Scientist: The target is the ribonuclease P protein component from Betaproteobacteria: MAVAGVDLGFRSEHRLRKTDEFSSVFAFRKTLRGKHFNLLHRPNSAATARIGLVIAKKFVRSAVNRNLIRRIVRESFRLSRSKLPQSDIVVRVSVRMDTPDRHVLRAEIDELFARLT

The starting design is a 70-residue minibinder: MVKLSKKEKKEIEKEAKKFTKTMIKNGIPLDEAKAFLEDIFFGDEPPDKKELLRYLRLAREIKKLYKENQ

In silico complex, binder last:
């Protein structure tokens, strides 16, 4: 009998959750470039936009700061999602950030998502 | 108690090969490929034990394949 509660795979339907989903976006090679982020994107056949994040330690050494950036990007995505096309999106940090500026990063990612609409 | 079956291990090996081939072809270094896996498995909710075992094996196989493709 299936265990009570949802299966372990019940993560947000708006996230990329498989390696082939990520690699397919990179292989598609469509990119919007920001000052701190590159936004890679590829049309999907899902019902909604989906997001994945690439925050390498060489760019953002502090785990606290990596989590901060994840929250910023995901909040912007959540607020933008209804306007975004049905696409798989990978947000990739592209420059070193020792002291991320929350307001600068939020404004940048909001603009990048807006360019997809 | 929770363990990966032989079939699951083979599936992970196949997944690692396909993923690594694509990453290398697109010039993605290992440290960014690892950041992908971290986002998949730890980016929202903590993984359960089986997901953690899957992550650890997948990461090890990918690291091995990157080194072999030097």

Where does it sit?

Colleague: Its first two helices cover target T19, F22, S23, F26 and V54, a largely nonpolar patch bordered by positive residues such as R15, K58, R74 and R92. All structures and binding effects here are computed and would need experimental confirmation.

Scientist: Quick sanity check on binder swaps E15Q, E32R and E51Q: gain, loss, or wash?

Colleague: A large predicted loss, with no reliable pose. E15 originally hydrogen-bonds to target T19, while E51 has no steady partner. E32 forms salt bridges with target K58 and R92, which would plausibly repel an arginine.

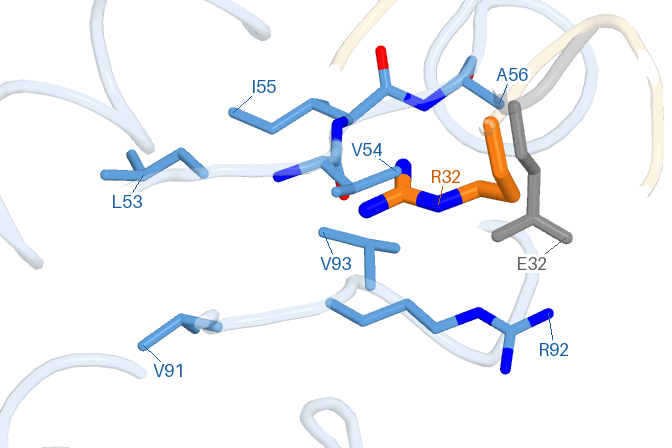
E32R overlaid on the earlier pose near target V54 and R92, with the old side chain gray, the new orange and the target blue. In every panel, a dashed line is a polar contact in that particular model; the text follows the consensus of the predictions, so the two can differ.

Scientist: Describe the binding consequence of F36H, I40L and E51K or two.

Colleague: Steep predicted decline. H36 still meets target F22, F26 and V54, but is more polar. L40 loses I40's backbone hydrogen bond to target R15, and K51 puts positive charge beside target R17. Any of these could contribute.

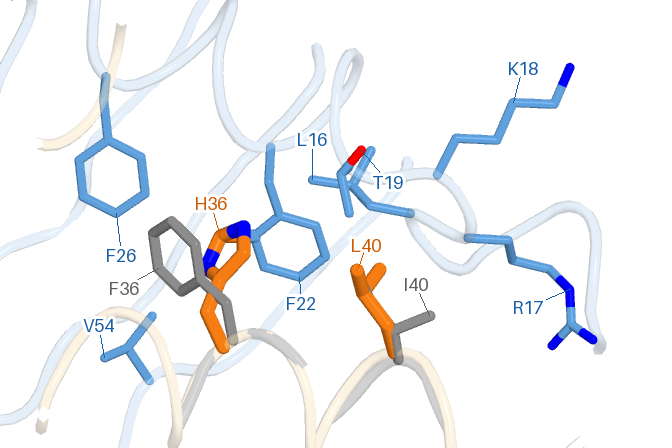
I40L and F36H with target R17, F22, F26 and V54.

Scientist: With F19Q, P29A and I40F, is binding tightened or loosened?

Colleague: Greatly loosened, by the look of the prediction. Q19 adds hydrogen bonds to target T19 and D20, and P29 has little contact to lose. But F40 gives up I40's hold on target T19 and F22, suggesting a ring fits poorly there.

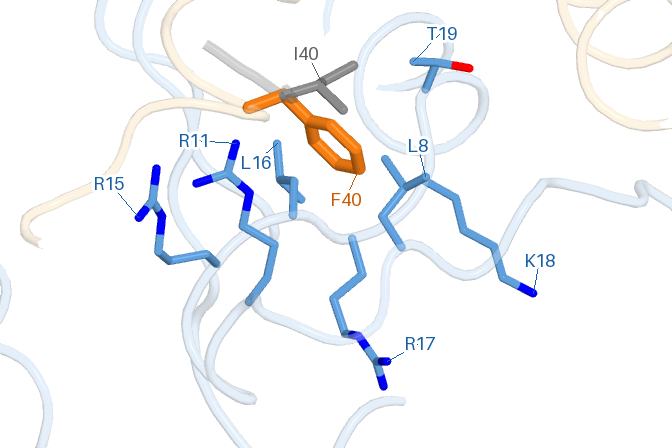
I40F with target R11, R15, R17 and T19.

Scientist: What are M23W, I40W and D48I likely to do to binding?

Colleague: Likely diminish it sharply, the model says. W23 trades target S23 and F26 for T19 and F22. Of I40's partners, W40 keeps only target R17, perhaps through excess bulk. Residue 48 has no steady contact either way.

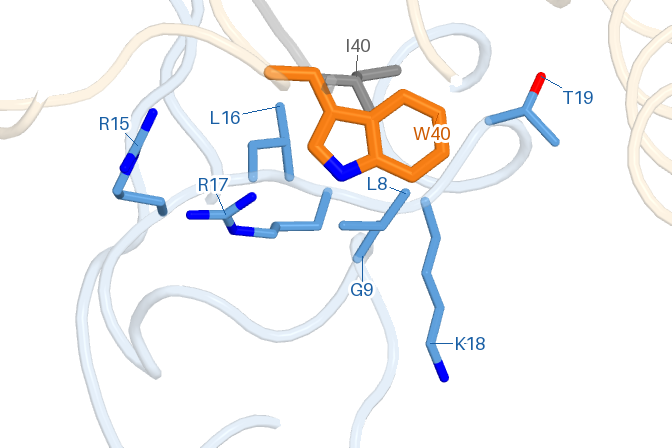
I40W with target R15, R17, K18 and T19.

Scientist: Hypothetically, would T22I, D31S and E32D make binding worse or better?

Colleague: Better, as predicted, so this variant becomes the incumbent. The pose shifts, and the more hydrophobic I22 leaves target S23 for V3 and T19. S31 still touches target K58, and D32 keeps the salt bridge to target R92, though both lose their bridges to K58. Added nonpolar contact may compensate, but no swap can be credited alone.

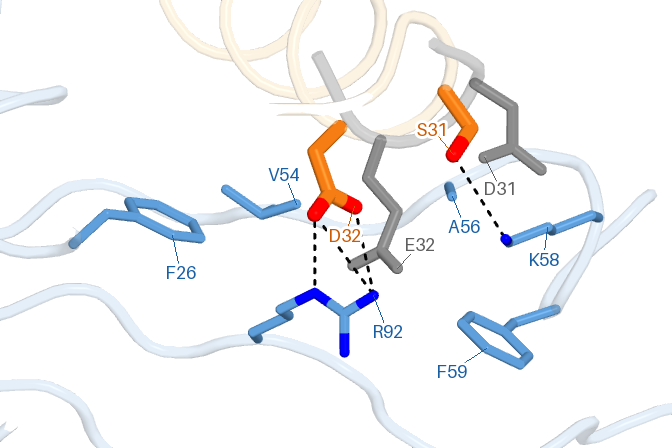
E32D and D31S with target V54, K58 and R92.

Scientist: Do K18R and F19Y improve binding, or are they a liability?

Colleague: A predicted liability. R18 leaves target V6 for a salt bridge with D20, and Y19 leaves target L8 for S23 while keeping T19. The new polar contacts apparently don't repay what is lost.

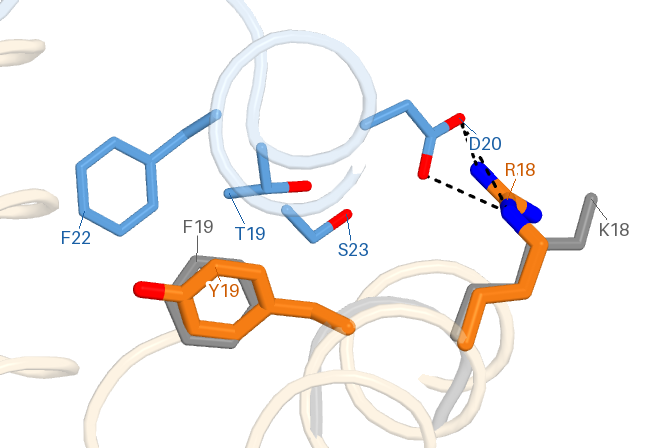
F19Y and K18R near target T19, D20 and S23, with the old binder overlaid on the new pose.

Scientist: D32Q, L37A and I40L: gain, loss, or wash?

Colleague: A heavy predicted loss, without a dependable pose. In the incumbent, D32 pairs with target R92, L37 grazes target L8, and I40 rests against target L8 and R17. Removing that charge while reshaping the nonpolar surface may be too much.

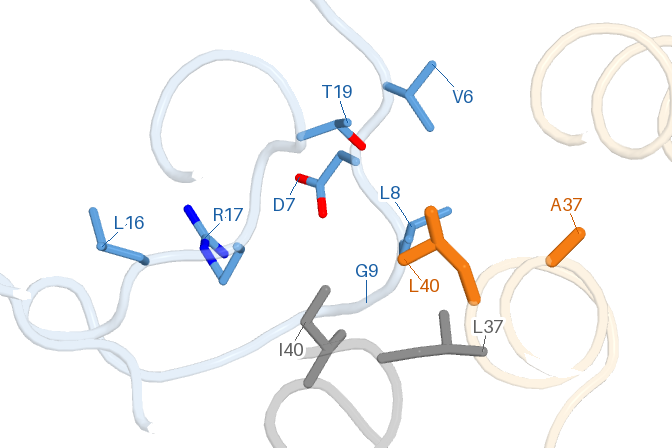
I40L and L37A overlaid on the earlier pose near target L8 and R17.

Scientist: Briefly, what is the consequence of E38R and I40F?

Colleague: A major modelled decline. E38 forms salt bridges with target R66 and R70, whereas R38 finds no steady partner, as one would expect of like charges. The pose moves, and F40 exchanges target L8 for L16.

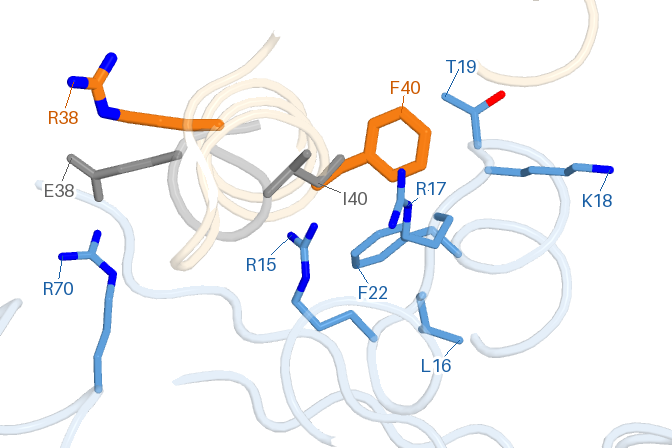
I40F and E38R with target L16, R17 and R70.

Scientist: Do M23W and D39M tighten or loosen binding?

Colleague: They look set to loosen it greatly in the model. D39 pairs with target R15 and R74 and hydrogen-bonds to the backbone of target L53. M39 merely leans on L53, lacking the carboxylate that probably anchors this spot. W23 gains a hydrogen bond to target S23 but loses F22.

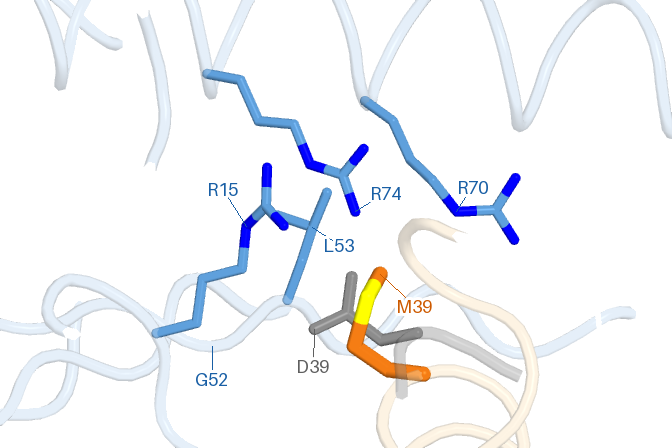
D39M with target R15, L53, R70 and R74.

Scientist: What are A35M and G43S likely to do?

Colleague: Weaken predicted binding severely, leaving no trustworthy pose. A35 nestles against target V54, I55 and A56, and G43 skims target R11, R15 and R74. Both are tiny, so larger replacements may not fit.

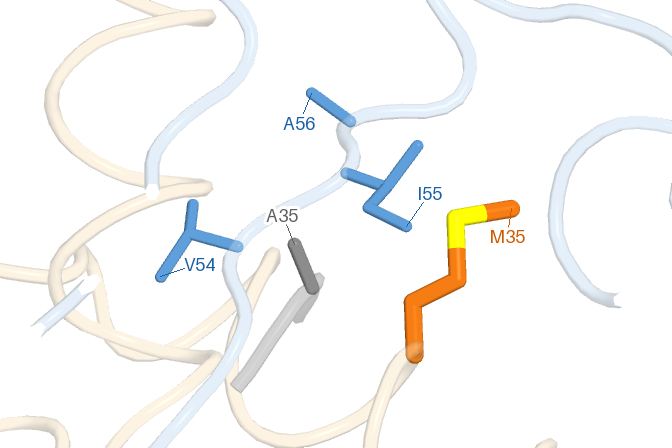
A35M overlaid on the earlier pose near target V54, I55 and A56.

Scientist: Would F36Y and E38F make it worse or better?

Colleague: Much worse, by prediction. In a shifted pose, Y36 keeps target F22 and trades R17 for V54. F38 only brushes target R70, and the salt bridges to R66 and R70 disappear. An uncharged ring seems a poor partner for those arginines.

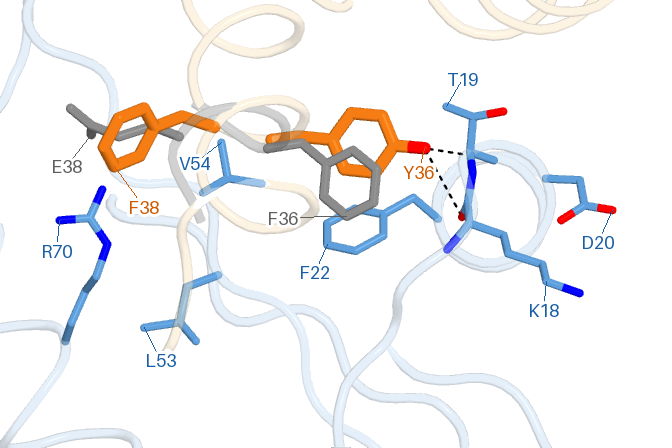
F36Y and E38F with target F22, V54 and R70.

Scientist: Are I28E and D32Y an improvement or a liability?

Colleague: A computed liability. I28 lies against target F22, S23 and F26, a mostly nonpolar surface that charged E28 abandons. As the pose shifts, Y32 reaches target V54, A56 and K58 but forfeits the salt bridge to R92.

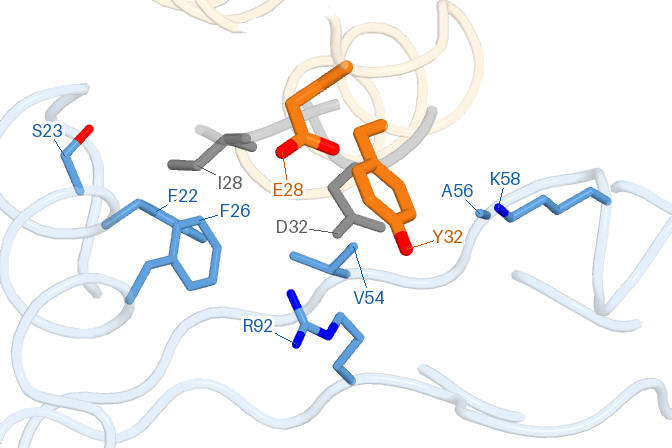
D32Y and I28E with target F22, F26, V54 and R92.

Scientist: Quick check on K18E and E38K: gain, loss, or wash?

Colleague: A large predicted loss. The pose moves, E18 lets go of target V6, and K38 lets go of target R66 and R70. As with arginine, positive charge at 38 probably meets repulsion.

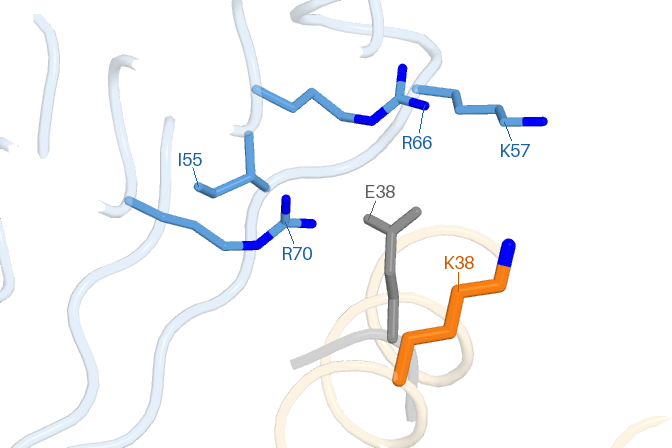
E38K with target K57, R66 and R70.

Scientist: Sum up the consequence of F36V and F42Y.

Colleague: A large predicted improvement, making this the incumbent. The smaller V36 keeps target F22 and releases R17. F42 only grazes target R70 and R74, and Y42 has no steady contact. The binder resettles, with E15 regaining its hydrogen bond to target T19. Less bulk at 36 may help it seat, but that bond also returns in losing variants, so the contacts don't fully explain the gain.

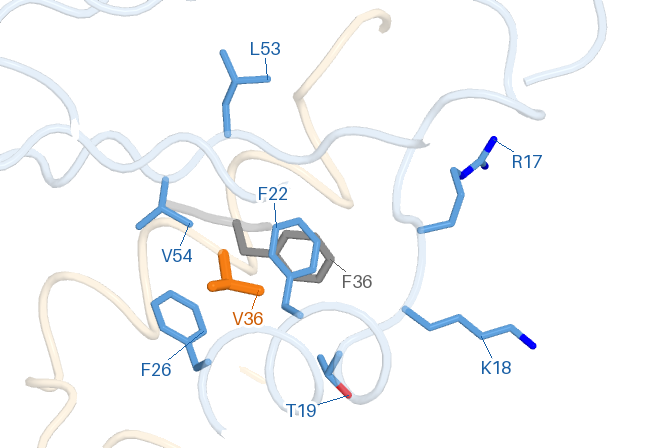
F36V with target R17, F22, F26 and V54.

Scientist: With D32E and V36A, is binding tightened or loosened?

Colleague: Seemingly neither in the prediction, so the incumbent stays. E32 preserves the salt bridge to target R92, and A36 still touches target F22, suggesting some latitude at both positions. Binder E38 loses its bridges to target R66 and R70 without evident cost, so those may be dispensable here.

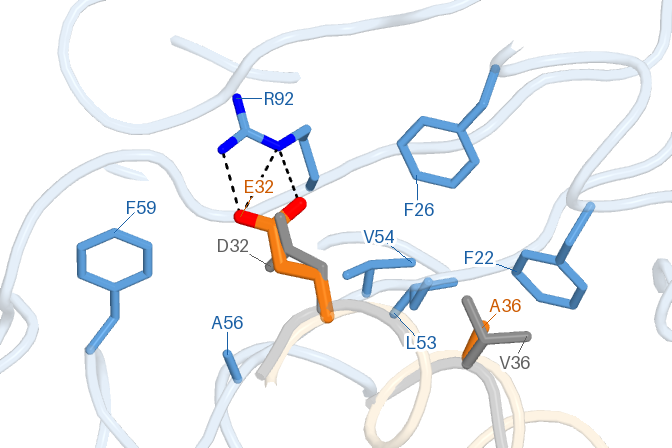
D32E and V36A with target F22, V54 and R92.

Scientist: What are F19D and A35L likely to do?

Colleague: Diminish predicted binding drastically, with no credible pose. Aspartate replaces a ring lying against target T19 and S23. Leucine, like methionine earlier, may crowd target V54, I55 and A56, though neither swap at 35 appears alone.

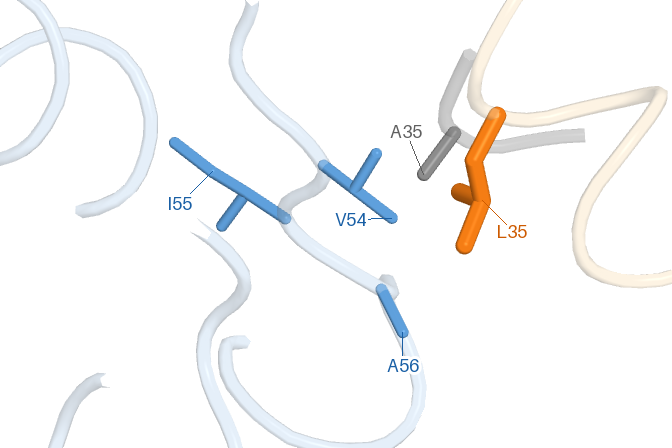
A35L with target V54, I55 and A56.

Scientist: Which design comes out best overall?

Colleague: The one carrying T22I, D31S, E32D, F36V and F42Y. It has a confidently modelled interface and is predicted to bind far better than the start: MVKLSKKEKKEIEKEAKKFTKIMIKNGIPLSDAKAVLEDIFYGDEPPDKKELLRYLRLAREIKKLYKENQ

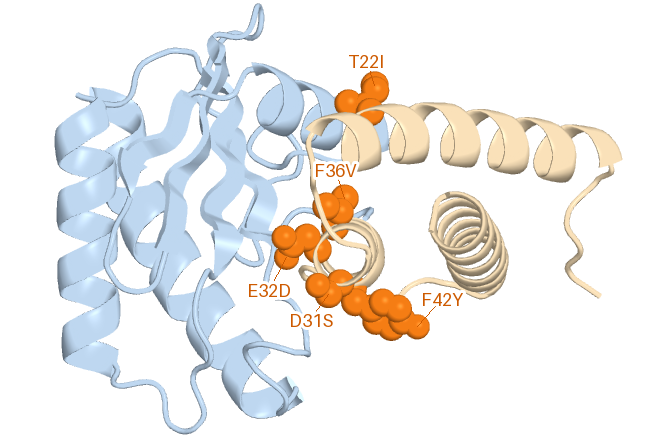
The final complex, with the target pale blue, the binder pale orange and side chains that differ from the start as orange spheres.

Scientist: So what does this target want from a binder?

Colleague: The predictions favor a close-fitting nonpolar core bordered by acids. Binder F19, I22, M23 and I28 cover target T19, S23 and F26. Position 35 appears to need something as small as alanine, 36 suits valine or alanine against target F22, and 40 favors isoleucine against target R17 through F22.

Around that core, the predictions favor aspartate or glutamate at 32 for target R92, and D39 for target R70, R74 and the L53 backbone. Binder E38 faces target R66 and R70, while E15, N26, S31, G43 and D44 add polar contacts.

They disfavor positive charge at 32 or 38, losing the acid at 39, charge at 19 or 28, and extra bulk at 23, 35 or 40. Because every variant combines swaps, each of these preferences remains an inference.